Scientist: The target is an HPt domain-containing protein from Xanthomonadaceae: MAQSLLDPKALELLRMLDRDRPGAFSEFVRMFVHEAPDLVRKMEHAQVAGDADALGKAAHYLRSAALAMGASDLVEVCHNLEHLDNDQLQTDAIDTQFVELRRRTRDALLLLLQEVPQI

The starting design is a nanobody: QVQLQESGGGLVQAGGSLRLSCAASGYSIDDAIAGWYRQAPGKEREFVAAITDEGSTNYADSVKGRFTISRDNAKNTVYLQMNSLKPEDTAVYYCAALDLAASGSKAYWGQGTQVTVSS

Backbone model:
Amino acid sequence: MAQSLLDPKALELLRMLDRDRPGAFSEFVRMFVHEAPDLVRKMEHAQVAGDADALGKAAHYLRSAALAMGASDLVEVCHNLEHLDNDQLQTDAIDTQFVELRRRTRDALLLLLQEVPQI
Amino acid sequence: QVQLQESGGGLVQAGGSLRLSCAASGYSIDDAIAGWYRQAPGKEREFVAAITDEGSTNYADSVKGRFTISRDNAKNTVYLQMNSLKPEDTAVYYCAALDLAASGSKAYWGQGTQVTVSS
Repeated sequence: MAQSLLDPKALELLRMLDRDRPGAFSEFVRMFVHEAPDLVRKMEHAQVAGDADALGKAAHYLRSAALAMGASDLVEVCHNLEHLDNDQLQTDAIDTQFVELRRRTRDALLLLLQEVPQI
Repeated sequence: QVQLQESGGGLVQAGGSLRLSCAASGYSIDDAIAGWYRQAPGKEREFVAAITDEGSTNYADSVKGRFTISRDNAKNTVYLQMNSLKPEDTAVYYCAALDLAASGSKAYWGQGTQVTVSS
């Protein structure tokens, strides 16, 4: 079943932050919602520029954030893009990964919007 | 100047239907995730529905099967079809858009439209 889901165990752990600091969960979700599109744009620009180091740094950041949110299929595509060489960025295989990056990011955002009262 | 303007709210009997519209100006919604939130008096704003730029949707459990979000990119407009309305659906409904294409992700909000469902 090709359906994007958020890992409920990851979200449960993140919600526990509210026990120590009320509002922390919503703060982290909103931070991801606002930052993830910018990171995807940075990754797209790095692909066009042939800059695998810039791509890898942005992919690493997004992967870490996605892991904390439980967006495991987004984690996977970020991992696939993290450690490429400059000459790999303009291939059909990597173009396919960028199609998945966009889709999986949109799906994670779509699911996270229901977890917060505003974006 | 980006603006989101809601319309279509009003007073309706329980079991009735309304269609809300959210017209965007100064901004193309082609590359946005659009959504609807609502706020009843004395309550926190809550998620209702969202739709990605690629057409994927998500709904709050309380409205699944009764509400349908849609978009018409040619009219730069997002809709919320609300069927089988209940008094519990009474709230101010806000349109929101998360711009995925601009440098720096931005969220835009409408001013809200009142929906009142009488028994």

How does it sit on the target?

Colleague: Mostly against helices. Numbering sequentially along each chain, the binder's CDR2 residues D53 and E54 form salt bridges with target R102, and D53 also pairs with R106. CDR3 lies along target V33, H34, P37, D38 and R41, while framework residues Y37, F47 and W109 cover the target's end, from L113 to I119. All the structures and outcomes here are computed rather than measured.

Scientist: Would the binder variant S105A be predicted to bind less well than the start?

Colleague: Yes, far less well. In CDR3, S105 hydrogen-bonds to the backbone of target H34 and rests against H34 and P37. Alanine lacks the hydroxyl, which may matter here, but the candidate has no reliable placement to inspect.

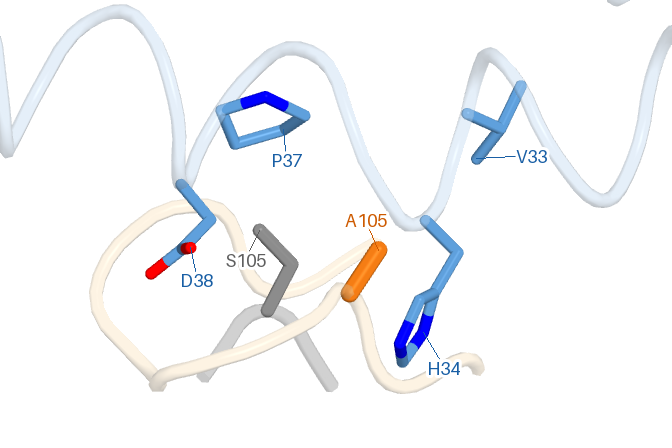
S105A beside target V33, H34, P37 and D38, with the old side chain gray, the new one orange and target residues blue. These views use one predicted model apiece and draw its polar contacts as dashes; the text follows the consensus of the predictions, so the two can differ.

Scientist: Does A101E improve predicted binding, or is it a liability?

Colleague: It improves it, and becomes the running best. This CDR3 position loses a backbone hydrogen bond to target R41, and the glutamate only grazes R41 and R102. An acid may suit those positive neighbours, though no firm contact explains the gain.

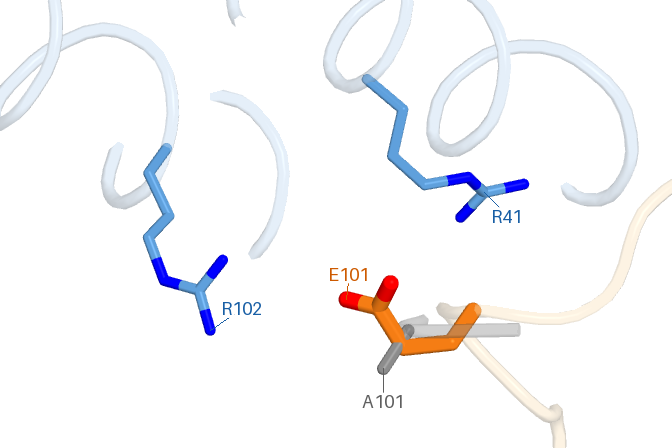
A101E with target R41 and R102.

Scientist: With E101 in place, would S105A count as an affinity-maturing change?

Colleague: No, predicted affinity erodes sharply. S105 only brushes target H34 in this background, yet the alanine candidate has no dependable pose. The contacts don't account for so large a loss.

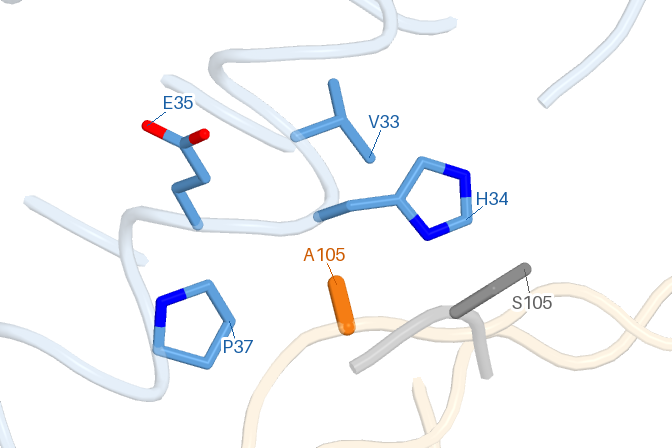
S105A laid onto the earlier pose, with target V33, H34, E35 and P37.

Scientist: Is S56R predicted to be an improvement on the running best?

Colleague: Yes, an improvement, and it is carried forward with A101E. The CDR2 serine hardly reaches target L110, whereas arginine lies against Q3 and forms a salt bridge with D107. That pairing presumably outweighs having the target's positive R103 nearby. Elsewhere, binder A96 loses contact with target I119.

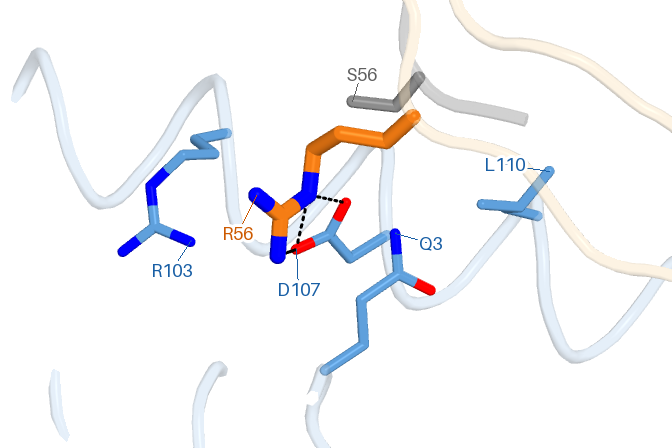
S56R with target Q3, R103, D107 and L110.

Scientist: What is the expected effect of R56L on binding?

Colleague: It is expected to diminish binding greatly. Leucine rests on target L110 but has no charge to offer D107, a likely reason for the drop. Binder D31 gains a backbone hydrogen bond to target R106, but binder E44 and S105 let go of target P117 and H34, respectively.

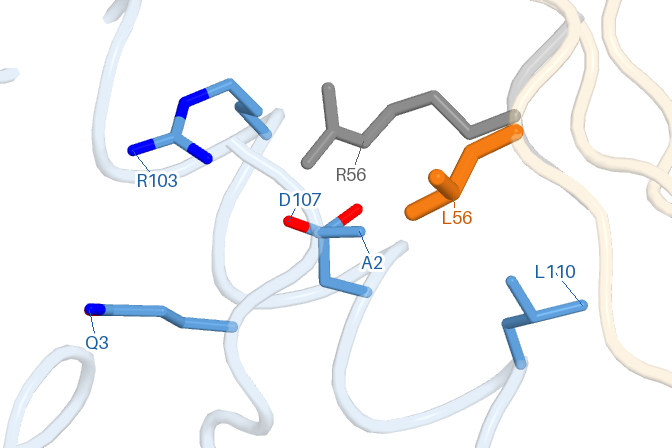
R56L with target A2, Q3, R103, D107 and L110.

Scientist: Would R56N/S105G bind less well than the running best?

Colleague: Yes, far less well in the prediction, with no trustworthy pose. Neutral asparagine cannot keep the salt bridge to target D107, and glycine removes the side chain beside H34. This candidate cannot apportion the loss between them.

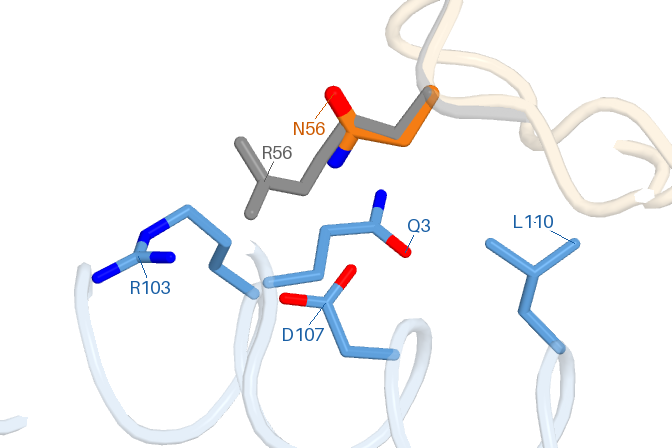
R56N laid onto the earlier pose, with target Q3, R103, D107 and L110.

Scientist: Does E54R help binding, or is it a liability?

Colleague: It's a large predicted liability. E54 in CDR2 pairs with target R102, and reversing its charge would bring an arginine toward both R102 and R103. Repulsion is a reasonable inference, although the candidate's placement is uncertain.

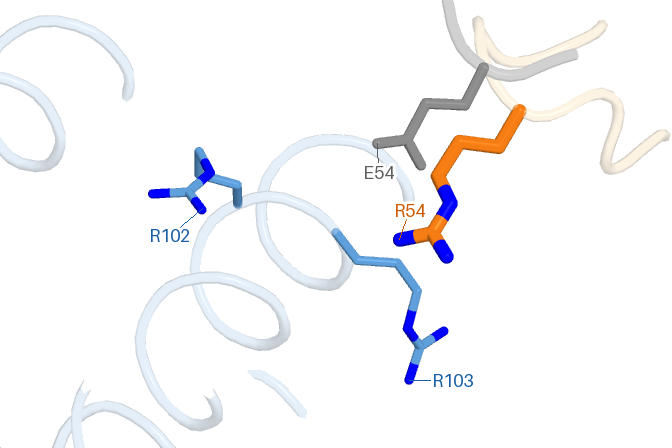
E54R with target R102 and R103.

Scientist: Would D53A be considered affinity-maturing?

Colleague: No, it severely erodes modelled affinity. D53 bridges target R102 and R106, and a methyl group can pair with neither. No convincing pose emerges, which fits this CDR2 acid serving as an anchor.

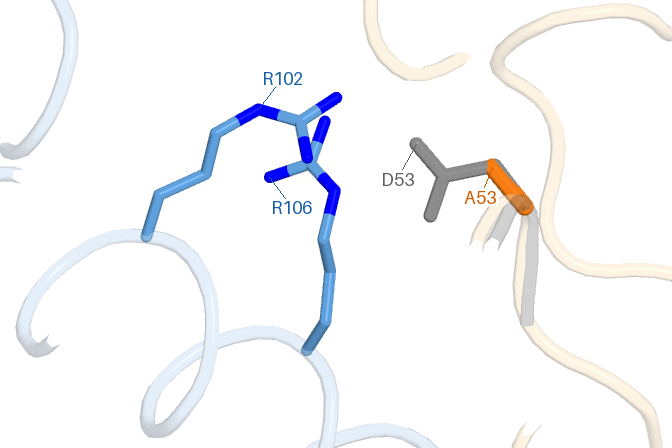
D53A laid onto the earlier pose, with target R102 and R106.

Scientist: Is S103D predicted to improve on the running best?

Colleague: No, it is roughly equal and isn't kept. S103 in CDR3 only skims target D38 and R41. Aspartate puts a negative charge close to D38, a cost that may be small or offset by the positive R41.

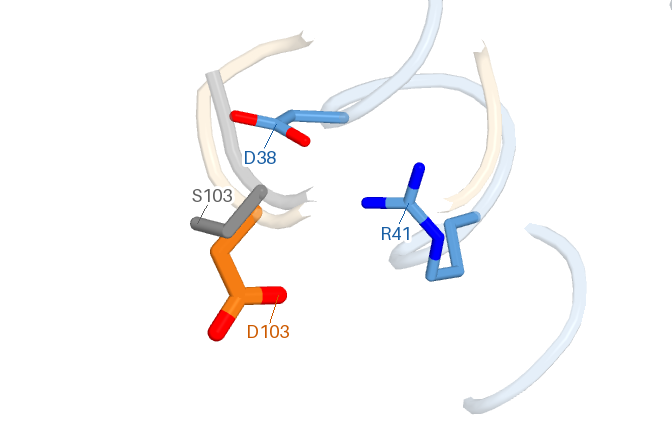
S103D with target D38 and R41.

Scientist: What should I expect T52R/L100Y to do to binding?

Colleague: Expect it to diminish greatly. T52 in CDR2 sits against target R106 and L110. L100 in CDR3 nestles against R106 and L109, with a backbone hydrogen bond to R41. Arginine adds positive charge near R106, and tyrosine may be too bulky, but without a reliable pose or separate variants, neither can be singled out.

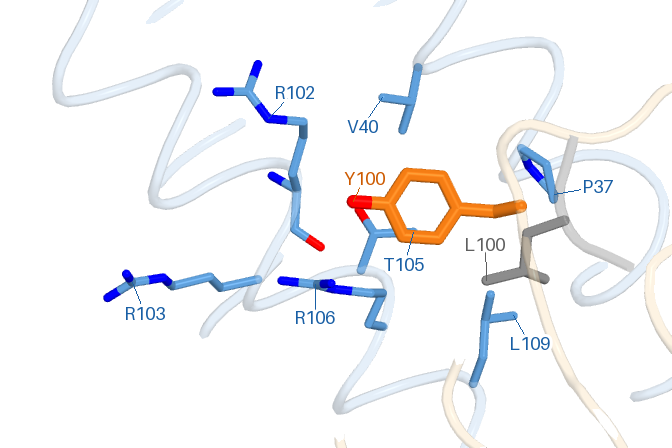
L100Y with target residues including P37, R106 and L109.

Scientist: Would N58F bind less well than the running best?

Colleague: Yes, computed binding is far weaker. N58 in CDR2 lies against target L110 and hydrogen-bonds to its backbone and to Q114. A phenyl ring cannot replace the amide's bonds and needs more room, which may be why no clear pose is found.

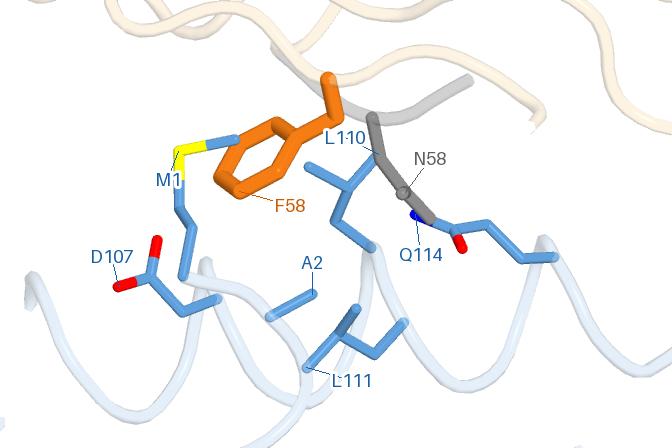
N58F with target residues including D107, L110, L111 and Q114.

Scientist: Is I51L/G104S a benefit or a liability?

Colleague: A predicted liability. Either residue at CDR2 position 51 scarcely meets target L110. G104 in CDR3 makes backbone hydrogen bonds to target H34 and D38, which fade to marginal contact with serine. Glycine may permit a backbone shape that serine resists, though I51L could also contribute.

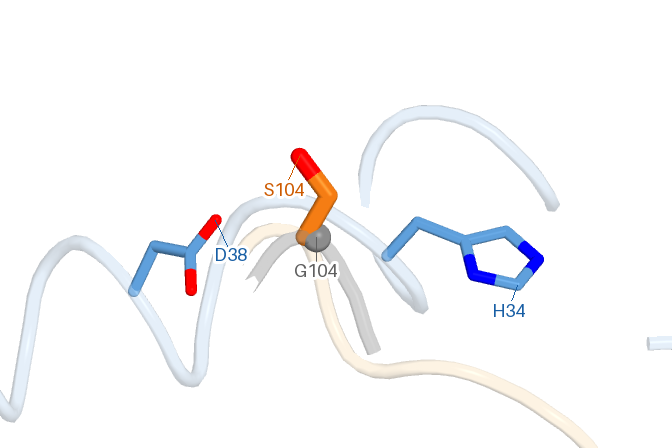
G104S with target H34 and D38.

Scientist: Would Y59W/S105G mature affinity?

Colleague: No, predicted affinity erodes. Both aromatic rings at CDR2 position 59 only graze target Q114. Glycine at 105 keeps the backbone hydrogen bond to target H34 but loses the packing against it. That loss, or a looser loop, might be responsible, but the changes aren't separated.

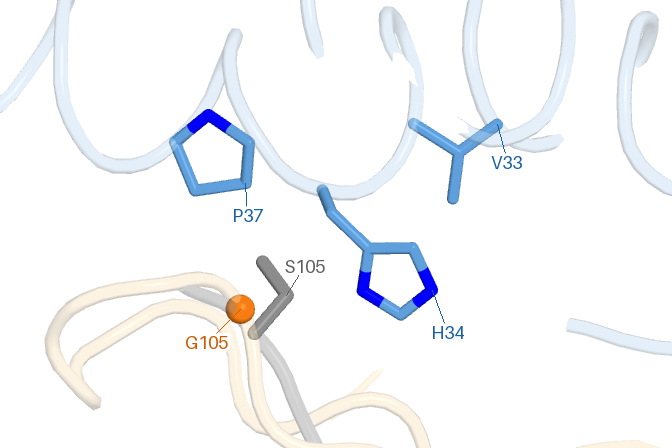
S105G with target V33, H34 and P37.

Scientist: Is R56V predicted to be an improvement?

Colleague: No, a large step backward. Valine contacts target L110, as leucine does, and gives up Q3 and the D107 salt bridge. Hydrophobic contact seems a poor substitute for arginine's reach and charge.

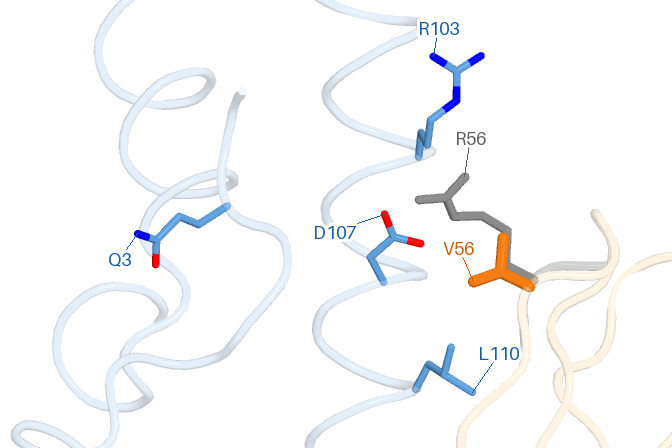
R56V with target Q3, R103, D107 and L110.

Scientist: In short, what is the expected effect of E54P?

Colleague: It is expected to diminish binding. Proline loses the salt bridge to target R102 and makes no lasting contact. Neighbouring binder D53 also loses both its bridges, suggesting that the rigid ring reshapes CDR2. Binder E101 picks up a bridge to R102, apparently too little to compensate.

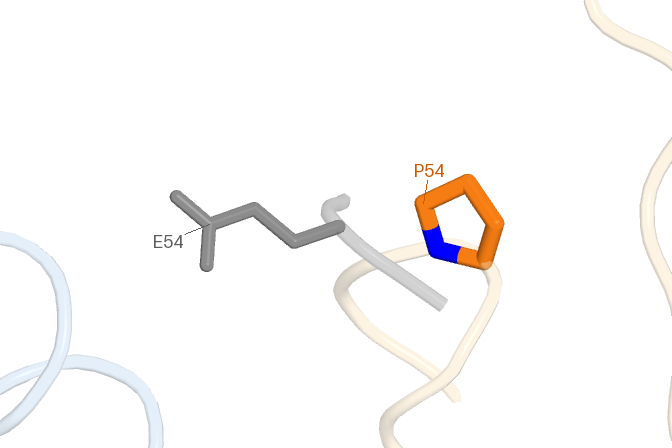
E54P, with the old binder laid onto the new pose and no target residue near enough to draw.

Scientist: Would S103P/S105A bind less well than the running best?

Colleague: No, it is predicted to bind better, and both changes join A101E/S56R. Proline, like serine, only skims target D38 and R41. A105 keeps the backbone hydrogen bond and packing with target H34 and adds P37. Elsewhere, binder E54 gains a salt bridge to target R103, while binder E44 leaves target P117. Since S105A alone fares badly in earlier backgrounds, proline may hold CDR3 in a shape that suits alanine. But those backgrounds also lack R56, and no candidate isolates S103P.

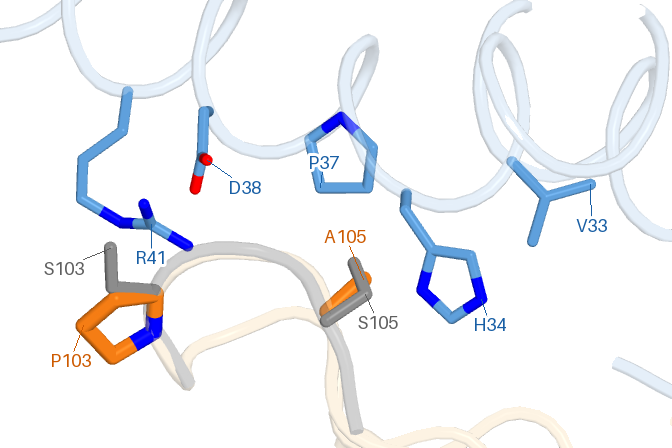
S103P/S105A with target V33, H34, P37, D38 and R41.

Scientist: Does R56Y improve binding, or is it a liability?

Colleague: It's a major liability in the prediction. R56 now lies against target M1, R103 and D107, still bridging to D107. Tyrosine offers bulk without positive charge, and the candidate cannot be placed reliably, again suggesting that the charge pair matters.

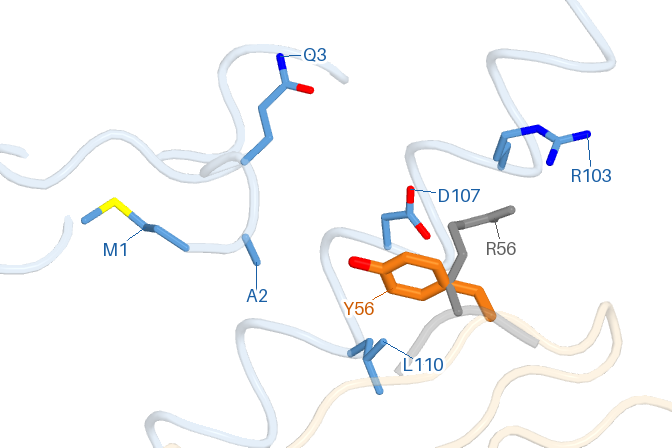
R56Y with target residues including M1, R103 and D107.

Scientist: Would D31Q be an affinity-maturing change?

Colleague: No, modelled affinity stays flat, so D31 remains. This CDR1 residue trades a salt bridge with target R102 for a hydrogen bond. A neutral partner may suffice because binder D53 and E54 already pair with that arginine.

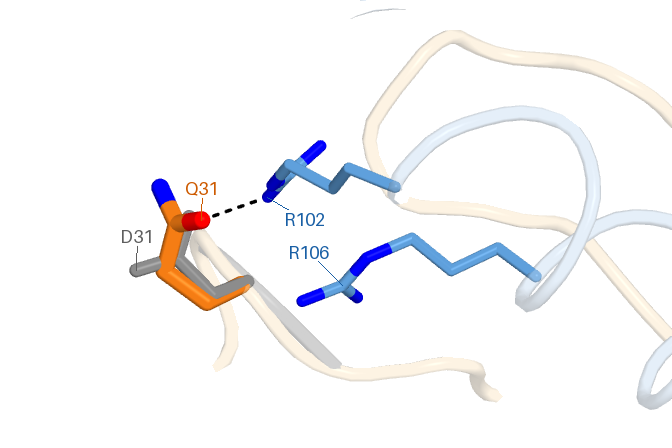
D31Q with target R102 and R106.

Scientist: Which design ranks best overall?

Colleague: A101E/S56R/S103P/S105A, which has a confidently modelled interface and is predicted to bind far better than the start. Its sequence is: QVQLQESGGGLVQAGGSLRLSCAASGYSIDDAIAGWYRQAPGKEREFVAAITDEGRTNYADSVKGRFTISRDNAKNTVYLQMNSLKPEDTAVYYCAALDLEAPGAKAYWGQGTQVTVSS

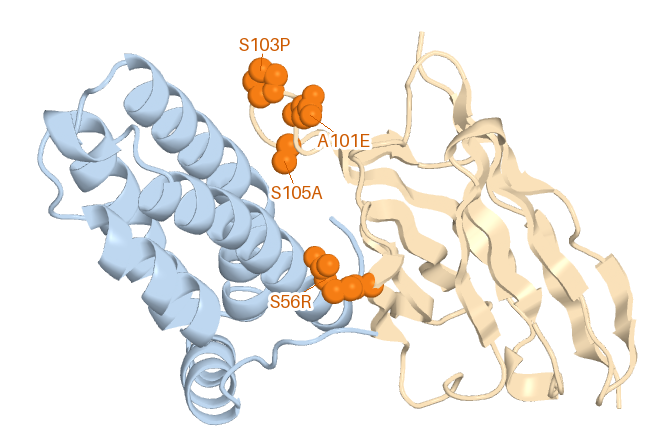
The whole final complex, with the target pale blue, the binder pale orange and side chains that differ from the start as orange spheres.

Scientist: What does this target want from a binder?

Colleague: The predictions favor matched charges in CDR2: acids at binder 53 and 54 facing target R102, R103 and R106, and arginine at 56 reaching target D107. They also favor asparagine at 58, hydrogen-bonding to target L110 and Q114.

In CDR3, they prefer glutamate at 101 and the combination of proline, glycine and alanine at 103 to 105, which sits by target H34, P37 and D38. Binder I33, Y37, F47, L98, L100 and W109 supply hydrophobic packing, though no candidate isolates their contributions. Position 31 accepts either aspartate or glutamine.

They disfavor removing or reversing the CDR2 charges, putting hydrophobic or aromatic residues at 56, and placing phenylalanine at 58. Enlarging 52 and 100 together also fares badly, as do the pairs containing serine at 104 or glycine at 105. Alanine at 105 is favored only in the candidate background carrying P103 and R56, so that position is best judged together with the rest of the design.